Client: An arginine on a loop of my target sits between two glutamates, a positive charge in an acidic stretch. The protein is a YbjN domain-containing protein from Chlamydia, and my binder is a nanobody.

Target: MTTWTLNHNNLTKFLTHAQLEPSLERESGLIYITVPAGEHELPLFFVIRNEGEVLQLVCYFPYQIQQNQRDTTARLLHLVNRDIDIPGFGMDEEQNIIFYRLVIPCLKGEINEDLLRVYIDTIKLICDSFFHAIGLISTGNMDLDELKKQAKLENNQSDQLEP

Starting nanobody: QVQLVETGGGLVQPGGSLRLSCTASGFYLLFYHMYWVRQAPGKGLEWLSEIEKFSGKISYADSVKGRFTISRDNAKNTLYLQMNSLQPDDTAVYFCAKASKKAGRNLGALDYWGQGTQVTVSS

In silico complex, binder last:
């Protein structure tokens, strides 16, 4: 169980050793990695706050929320957040962008790297799992009732009885 | 609808400066590799610069390195090209373009092009 001081250098070292290929966003200097979702790559930003006592992870989605889909999208994100162990998804209504945001308190400015790896892996899974549904709803290419109906059919197929 | 609209072209004297803007709508610049390309009168397309998605690595053609600067403002969804020390052979239509996958210098891999803006460098 490895714990280290949360700072830019140590975070970069951890991400590099974990083969996550960290990069810098040029204007802010924020560290990010890319995570796959569908056929896209999403940026997962690492924001160190309060002298290392808070680590914020933010993953942005590429969809522009259609104006007439804002209420429906908010409803979808609520339903998804209810059903995941580590919420959650949000939307910025001014920029019409969807994100997944996790805030990790880091006591004494220290973080456990095994736990951070679990958080990163969980974010990758959650973002990939809901990527297409969020896209379909936010862009108006499927309504929420149709999405629920389709998800029910997939569950029934996976629960089919053996002969 | 995807759109890229270039502005800021015009007439400038040799040695002068111009800043081109490229405003995107229908998508976020953050998620795409962005490019500046130009076409001089009677010439083919010339790749000038690339800025990778997520505001990553920047690359320039040797012909403009040190004189031109690509940048982006993700909050304004706008790409810029600052052009300094302009010479008559910089006269061209300037295009911005996007790609989902890194195209490098392969102009055929660019997904969408703006309509272009005319830059004329003349005495």
């Amino acid at each position: 169980m490895t714990t280290w001081t949360l700072n830019h250098n140590n975070l970069t070292k951890f991400l590099t050793h974990a083969q996550l290929e960290p990069s810098l966003e040029r204007e802010s200097g924020l560290i990010y990695i890319t995570v796959p979702a569908g056929e896209h790559e999403l940026p997962l930003f690492f924001v160190i706050r309060n002298e290392g006592e808070v680590l914020q992870l933010v993953c942005y989605f590429p969809y522009q929320i259609q104006q007439n889909q804002r209420d429906t999208t908010a409803r979808l994100l609520h339903l998804v957040n209810r059903d995941i162990d580590i919420p959650g998804f949000g939307m910025d209504e001014e920029q019409n962008i969807i994100f997944y945001r996790l805030v990790i308190p880091c006591l004494k400015g220290e973080i456990n790297e095994d736990l951070l790896r679990v958080y990163i892996d969980t974010i990758k899974l959650i973002c990939d799992s809901f990527f297409h549904a969020i896209g379909l709803i936010s862009t108006g290419n499927m309504d929420l009732d149709e999405l629920k109906k389709q998800a029910k059919l997939e569950n029934n197929q996976s629960d089919q009885l053996e002969p | 609808q995807v759109q890229l609209v270039e502005t800021g072209g015009g007439l400038v004297q040799p040695g002068g400066s111009l800043r081109l803007s490229c405003t995107a709508s229908g998508f976020y610049l953050l998620f795409y590799h962005m490019y500046w390309v130009r076409q001089a009168p009677g010439k083919g397309l010339e790749w000038l610069s690339e800025i990778e998605k997520f505001s990553g690595k920047i690359s320039y053609a040797d012909s403009v390195k040190g004189r031109f600067t690509i940048s982006r403002d993700n909050a304004k969804n706008t790409l810029y090209l600052q052009m300094n020390s302009l010479q008559p052979d910089d006269t061209a239509v300037y295009f911005c373009a996007k790609a989902s996958k890194k195209a490098g210098r392969n102009l055929g891999a660019l997904d969408y092009w703006g309509q272009g803006t005319q830059v004329t460098v003349s005495s």

Consultant: That is target Arg26, which meets the binder's CDR2 loop, while CDR1 lies around target Pro62. Numbering runs sequentially along each chain, not by an antibody scheme. Every structure and binding outcome here is computed, not measured.

Client: Tell me if p.Leu30Arg compromises predicted binding.

Consultant: It doesn't; it strengthens it in the prediction and becomes the running best. In CDR1, Leu30 has no stable contact, whereas arginine forms a salt bridge with target Glu25 and rests against target Phe45, probably suiting both with its charged tip and long stem. Nearby contacts rearrange too, with binder Ser55 trading target Glu25 for Tyr32.

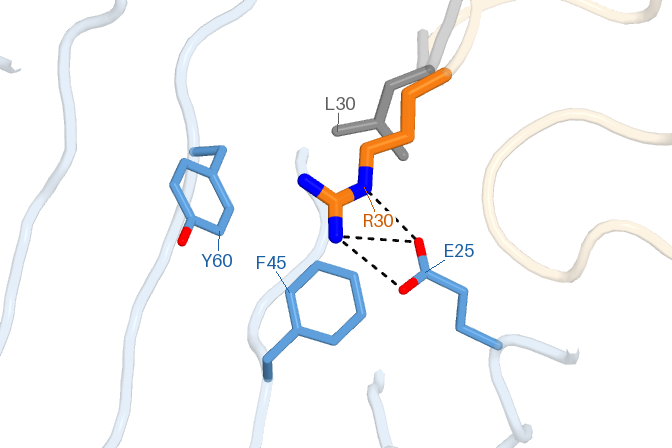
The p.Leu30Arg replacement, old side chain gray and new orange, with target Glu25, Phe45 and Tyr60 in blue. Dashes in these pictures mark polar contacts in a single prediction; the description keeps to bonds found in a majority of the models.

Client: Is the p.Lys57Tyr variant worth synthesizing if my goal is tighter binding?

Consultant: No, it is predicted to bind far worse. Lys57 in CDR2 has no lasting target contact, yet the tyrosine variant cannot be placed reliably. The contacts don't explain this.

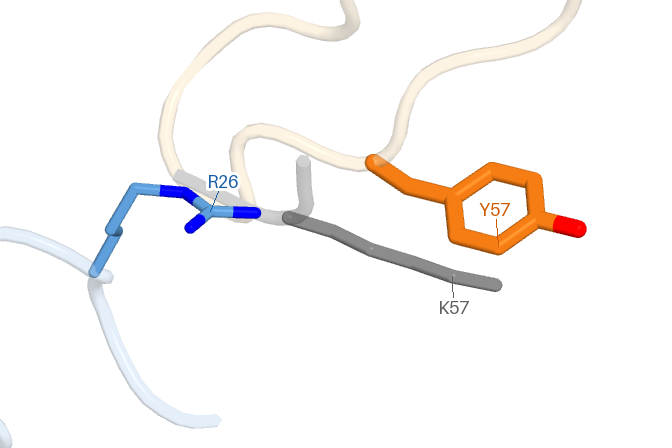
The p.Lys57Tyr replacement with target Arg26.

Client: Could p.Phe31Arg give the binder a tighter modelled hold?

Consultant: No, a far looser hold is predicted. Phe31 in CDR1 nestles against target Pro43, Tyr60, Phe61 and Pro62, and with arginine no dependable binding arrangement emerges. That largely nonpolar patch probably prefers a ring to a charge.

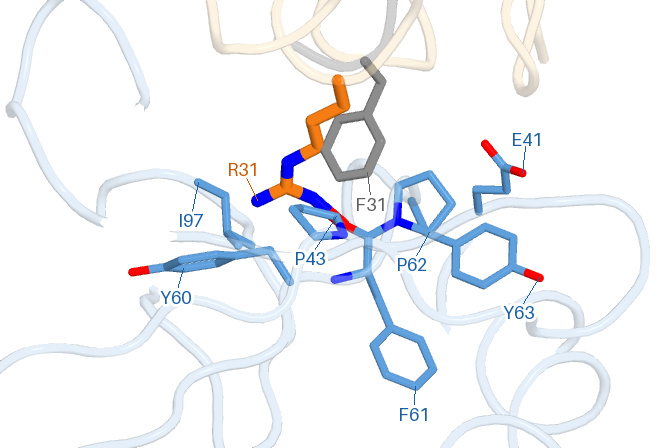
The p.Phe31Arg replacement with target Pro43, Tyr60, Phe61 and Pro62.

Client: Does p.Ser55Asp compromise computed binding?

Consultant: Yes, predicted binding is severely compromised. Ser55 in CDR2 hydrogen-bonds through its backbone to target Tyr32 and the backbone of Arg26. The aspartate variant's placement is uncertain, perhaps because target Glu25 and Glu27 repel the added negative charge.

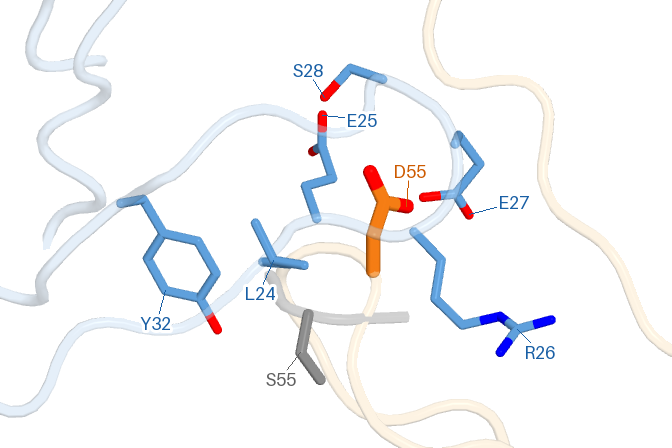
The p.Ser55Asp variant laid onto the earlier pose, with target Glu25, Arg26, Glu27 and Tyr32.

Client: Is p.Lys53Asn worth making?

Consultant: Probably not; predicted binding looks about unchanged, so Lys53 stays. Its salt bridge from CDR2 to target Glu41 gives way to a faint touch on target Tyr32. The binder shifts, gaining some contacts and losing others, which may mask the bridge's value.

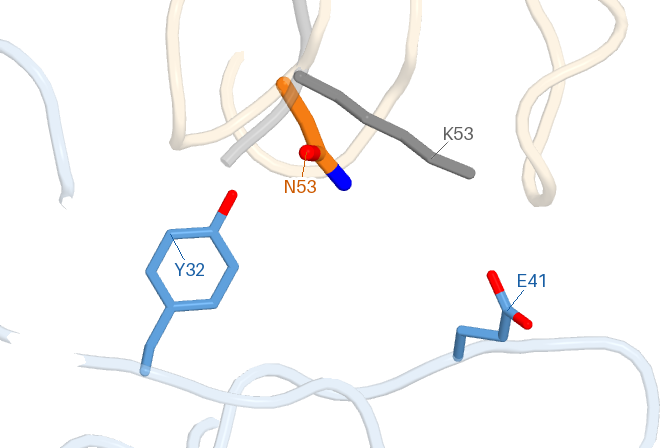
The p.Lys53Asn replacement with target Tyr32 and Glu41.

Client: Could p.Ile58Thr tighten the predicted hold?

Consultant: Yes, the modelled hold is tighter, and the running best takes this replacement. Ile58 in CDR2 leans on target Arg26, while threonine hydrogen-bonds to it. A hydroxyl plausibly suits that charged neighbor better than pure hydrocarbon does.

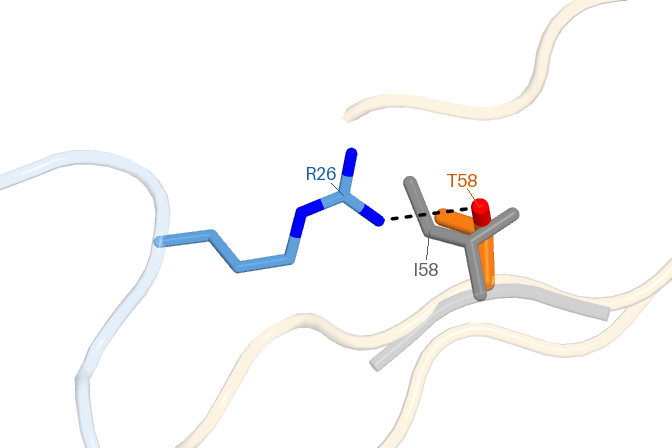
The p.Ile58Thr replacement with target Arg26.

Client: Tell me if p.Arg30Lys compromises modelled binding.

Consultant: Yes, it is predicted to weaken it. Lysine keeps the charge but loses arginine's contacts with target Glu25 and Phe45, merely grazing Ile97. Arginine's reach and flat, hydrogen-bonding tip seem to matter beyond charge alone.

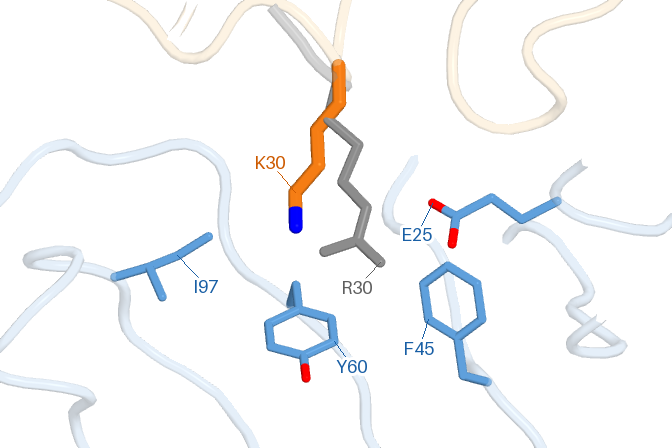
The p.Arg30Lys replacement with target Glu25, Phe45, Tyr60 and Ile97.

Client: Would p.Phe54Lys be worth synthesizing?

Consultant: No, it is expected to bind far worse. Phe54 in CDR2 lies across target Tyr32, Thr34, Glu41 and Pro43, whereas the lysine variant finds no convincing fit. A flexible, charged chain presumably cannot cover those strands as a ring does.

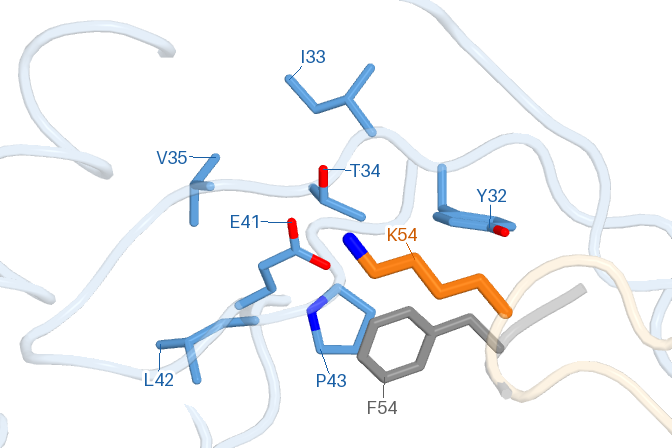
The p.Phe54Lys variant laid onto the earlier pose, with target Tyr32, Thr34, Glu41 and Pro43.

Client: Could p.Ser55Asn give a firmer computed hold?

Consultant: No, the predicted hold stays similar, and serine remains. Asparagine preserves the backbone hydrogen bonds to target Arg26 and Tyr32 and adds packing against Tyr32. A compact, neutral polar residue appears acceptable here.

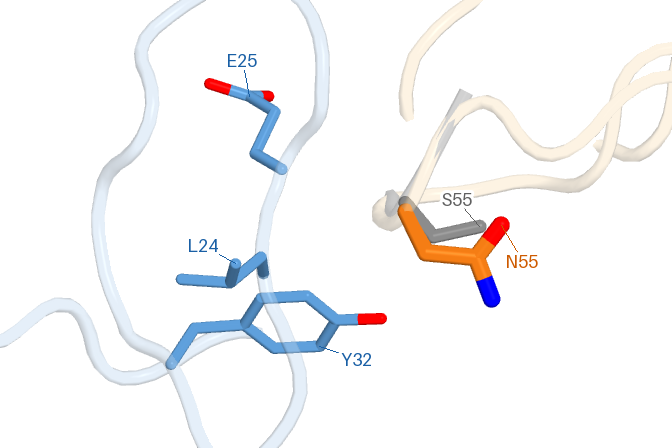
The p.Ser55Asn replacement with target Leu24, Glu25 and Tyr32.

Client: And does p.Ser55Leu compromise predicted binding?

Consultant: Yes, computed binding drops sharply. Serine's backbone bonding gives way to a complex too uncertain to interpret. Since the similarly sized asparagine is tolerated, leucine's greasy character or shape is a likelier cause than size alone.

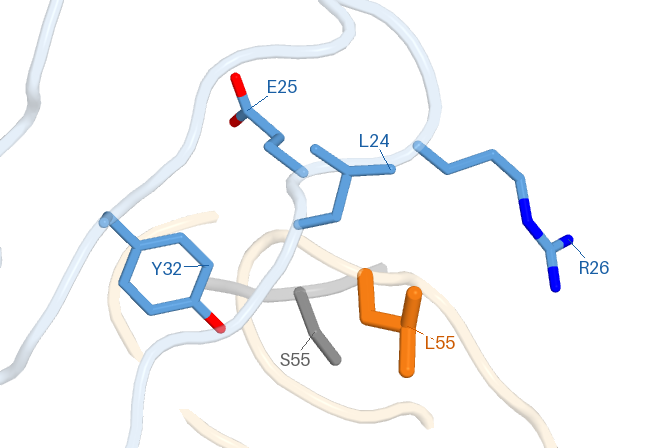
The p.Ser55Leu replacement with target Leu24, Glu25, Arg26 and Tyr32.

Client: Is p.Lys102Arg a variant worth ordering?

Consultant: Probably not; modelled binding is much the same, so lysine stays. Neither side chain at this CDR3 position engages the target consistently, although binder Lys57 picks up a contact with target Arg26.

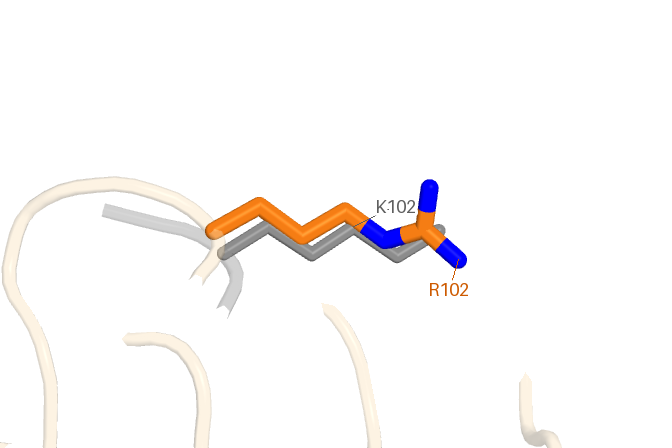
The p.Lys102Arg replacement, with no target residue close enough to draw.

Client: Could p.Tyr28Leu tighten the modelled hold?

Consultant: Yes, a tighter hold is predicted, making this the running best. Leucine keeps this CDR1 position against target Pro62, Tyr63, Gln64 and Ile97, while giving up tyrosine's hydrogen bonds to the backbone of target Gln95 and Asn96. A smaller nonpolar group may fit more comfortably, though the contacts alone don't explain the gain.

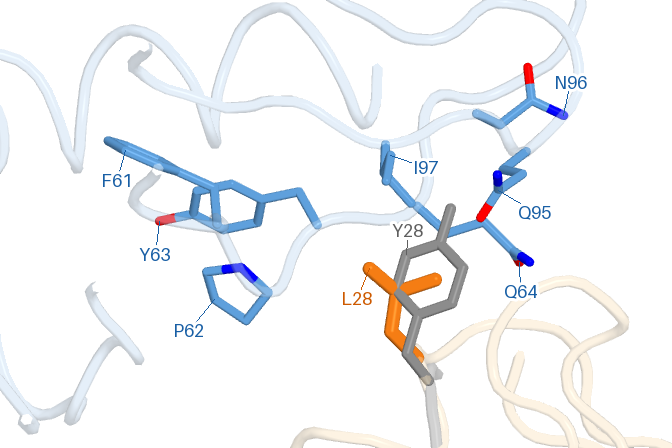
The p.Tyr28Leu replacement with target Pro62, Tyr63, Gln64, Gln95, Asn96 and Ile97.

Client: Tell me if p.Phe31Leu compromises computed binding.

Consultant: Yes, the predicted loss is large. Leucine still reaches target Pro43 and Tyr60 but loses Leu42, Phe61 and Pro62. Binder Leu28 also parts from target Pro62, Tyr63 and Gln64, suggesting that the ring both fills its own patch and helps seat CDR1.

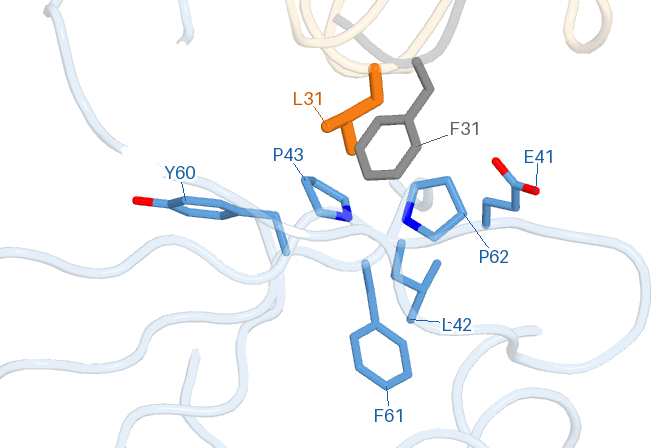
The p.Phe31Leu replacement with target Leu42, Pro43, Tyr60, Phe61 and Pro62.

Client: Is p.Gly56Asn worth synthesizing?

Consultant: No, predicted binding is far worse. Gly56 in CDR2 only brushes target Arg26 and Glu27. Asparagine gains a hydrogen bond to Glu27, but binder framework residue Arg72 loses its salt bridge to that glutamate, and binder Arg30 leaves target Phe45. The new bond apparently costs more than it brings.

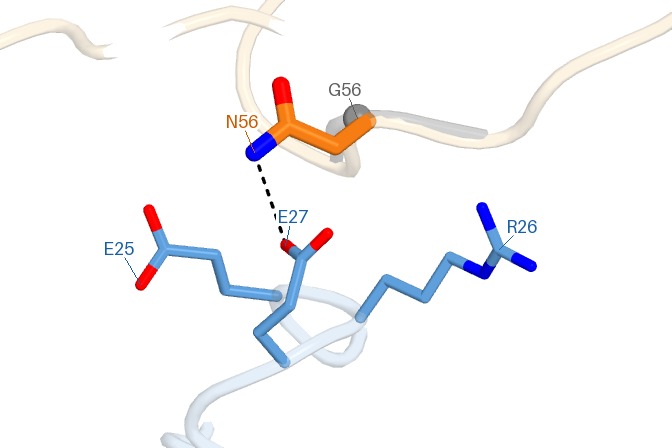
The p.Gly56Asn replacement with target Glu25, Arg26 and Glu27.

Client: Could p.Phe27Val strengthen the predicted hold?

Consultant: No, the computed hold stays similar, so this round leaves the running best unchanged. Either residue at this CDR1 position only skims target Gln64, so there is probably little to gain or lose.

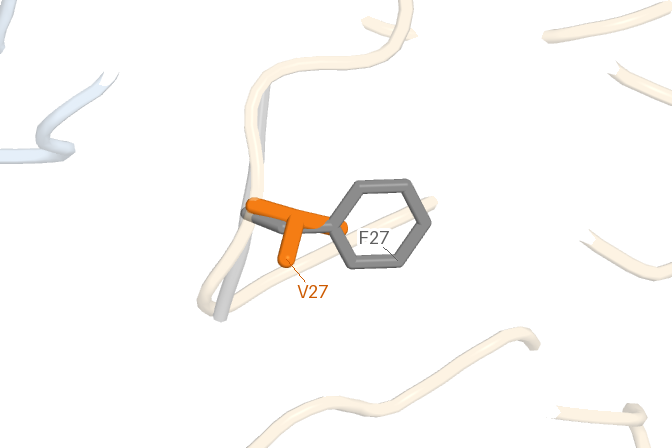
The p.Phe27Val replacement, with no target residue near enough to show.

Client: Does p.Gly56Ala compromise modelled binding?

Consultant: Yes, predicted binding suffers greatly. Glycine sits lightly beside target Arg26 and Glu27, while the alanine variant has no trustworthy placement. Together with the asparagine result, this suggests either too little room for a side chain or a backbone shape that favors glycine.

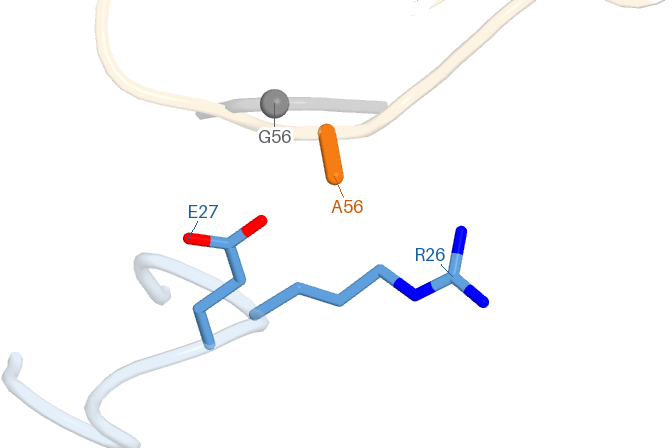
The p.Gly56Ala replacement with target Arg26 and Glu27.

Client: Which design comes out best overall?

Consultant: The one carrying p.Leu30Arg, p.Ile58Thr and p.Tyr28Leu. Its predicted binding is far better than the starting nanobody's, with moderate confidence in the modelled interface.

Its sequence: QVQLVETGGGLVQPGGSLRLSCTASGFLLRFYHMYWVRQAPGKGLEWLSEIEKFSGKTSYADSVKGRFTISRDNAKNTLYLQMNSLQPDDTAVYFCAKASKKAGRNLGALDYWGQGTQVTVSS

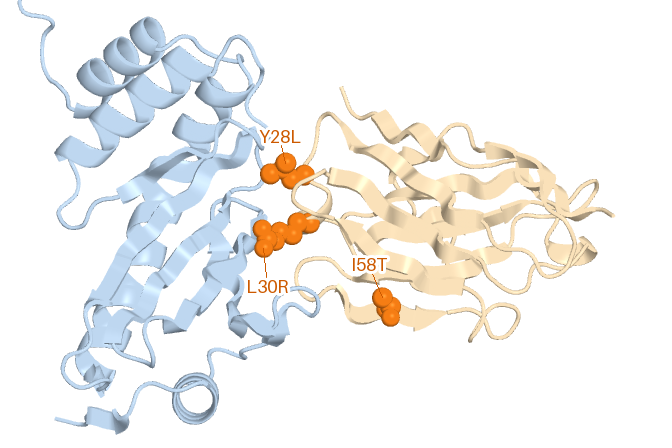
The whole final complex, target pale blue and binder pale orange, with side chains that differ from the start as orange spheres.

Client: So what does this target want from a binder?

Consultant: The predictions favor nonpolar packing flanked by well-placed polar groups. On the binder, that means aromatic Phe31 against target Pro43 and Tyr60 through Pro62, aromatic Phe54 across target Tyr32 and Thr34, and leucine over tyrosine at position 28. Binder Arg30 pairs with target Glu25, and binder Arg72, though never varied, bridges to Glu25 and Glu27. Threonine is favored over isoleucine at binder position 58, although its hydrogen bond to target Arg26 is not evident in the final model.

The predictions also favor keeping Gly56 and a compact, neutral polar residue at 55 in the binder. They argue against arginine or leucine at 31, lysine at 30 or 54, aspartate or leucine at 55, and tyrosine at 57.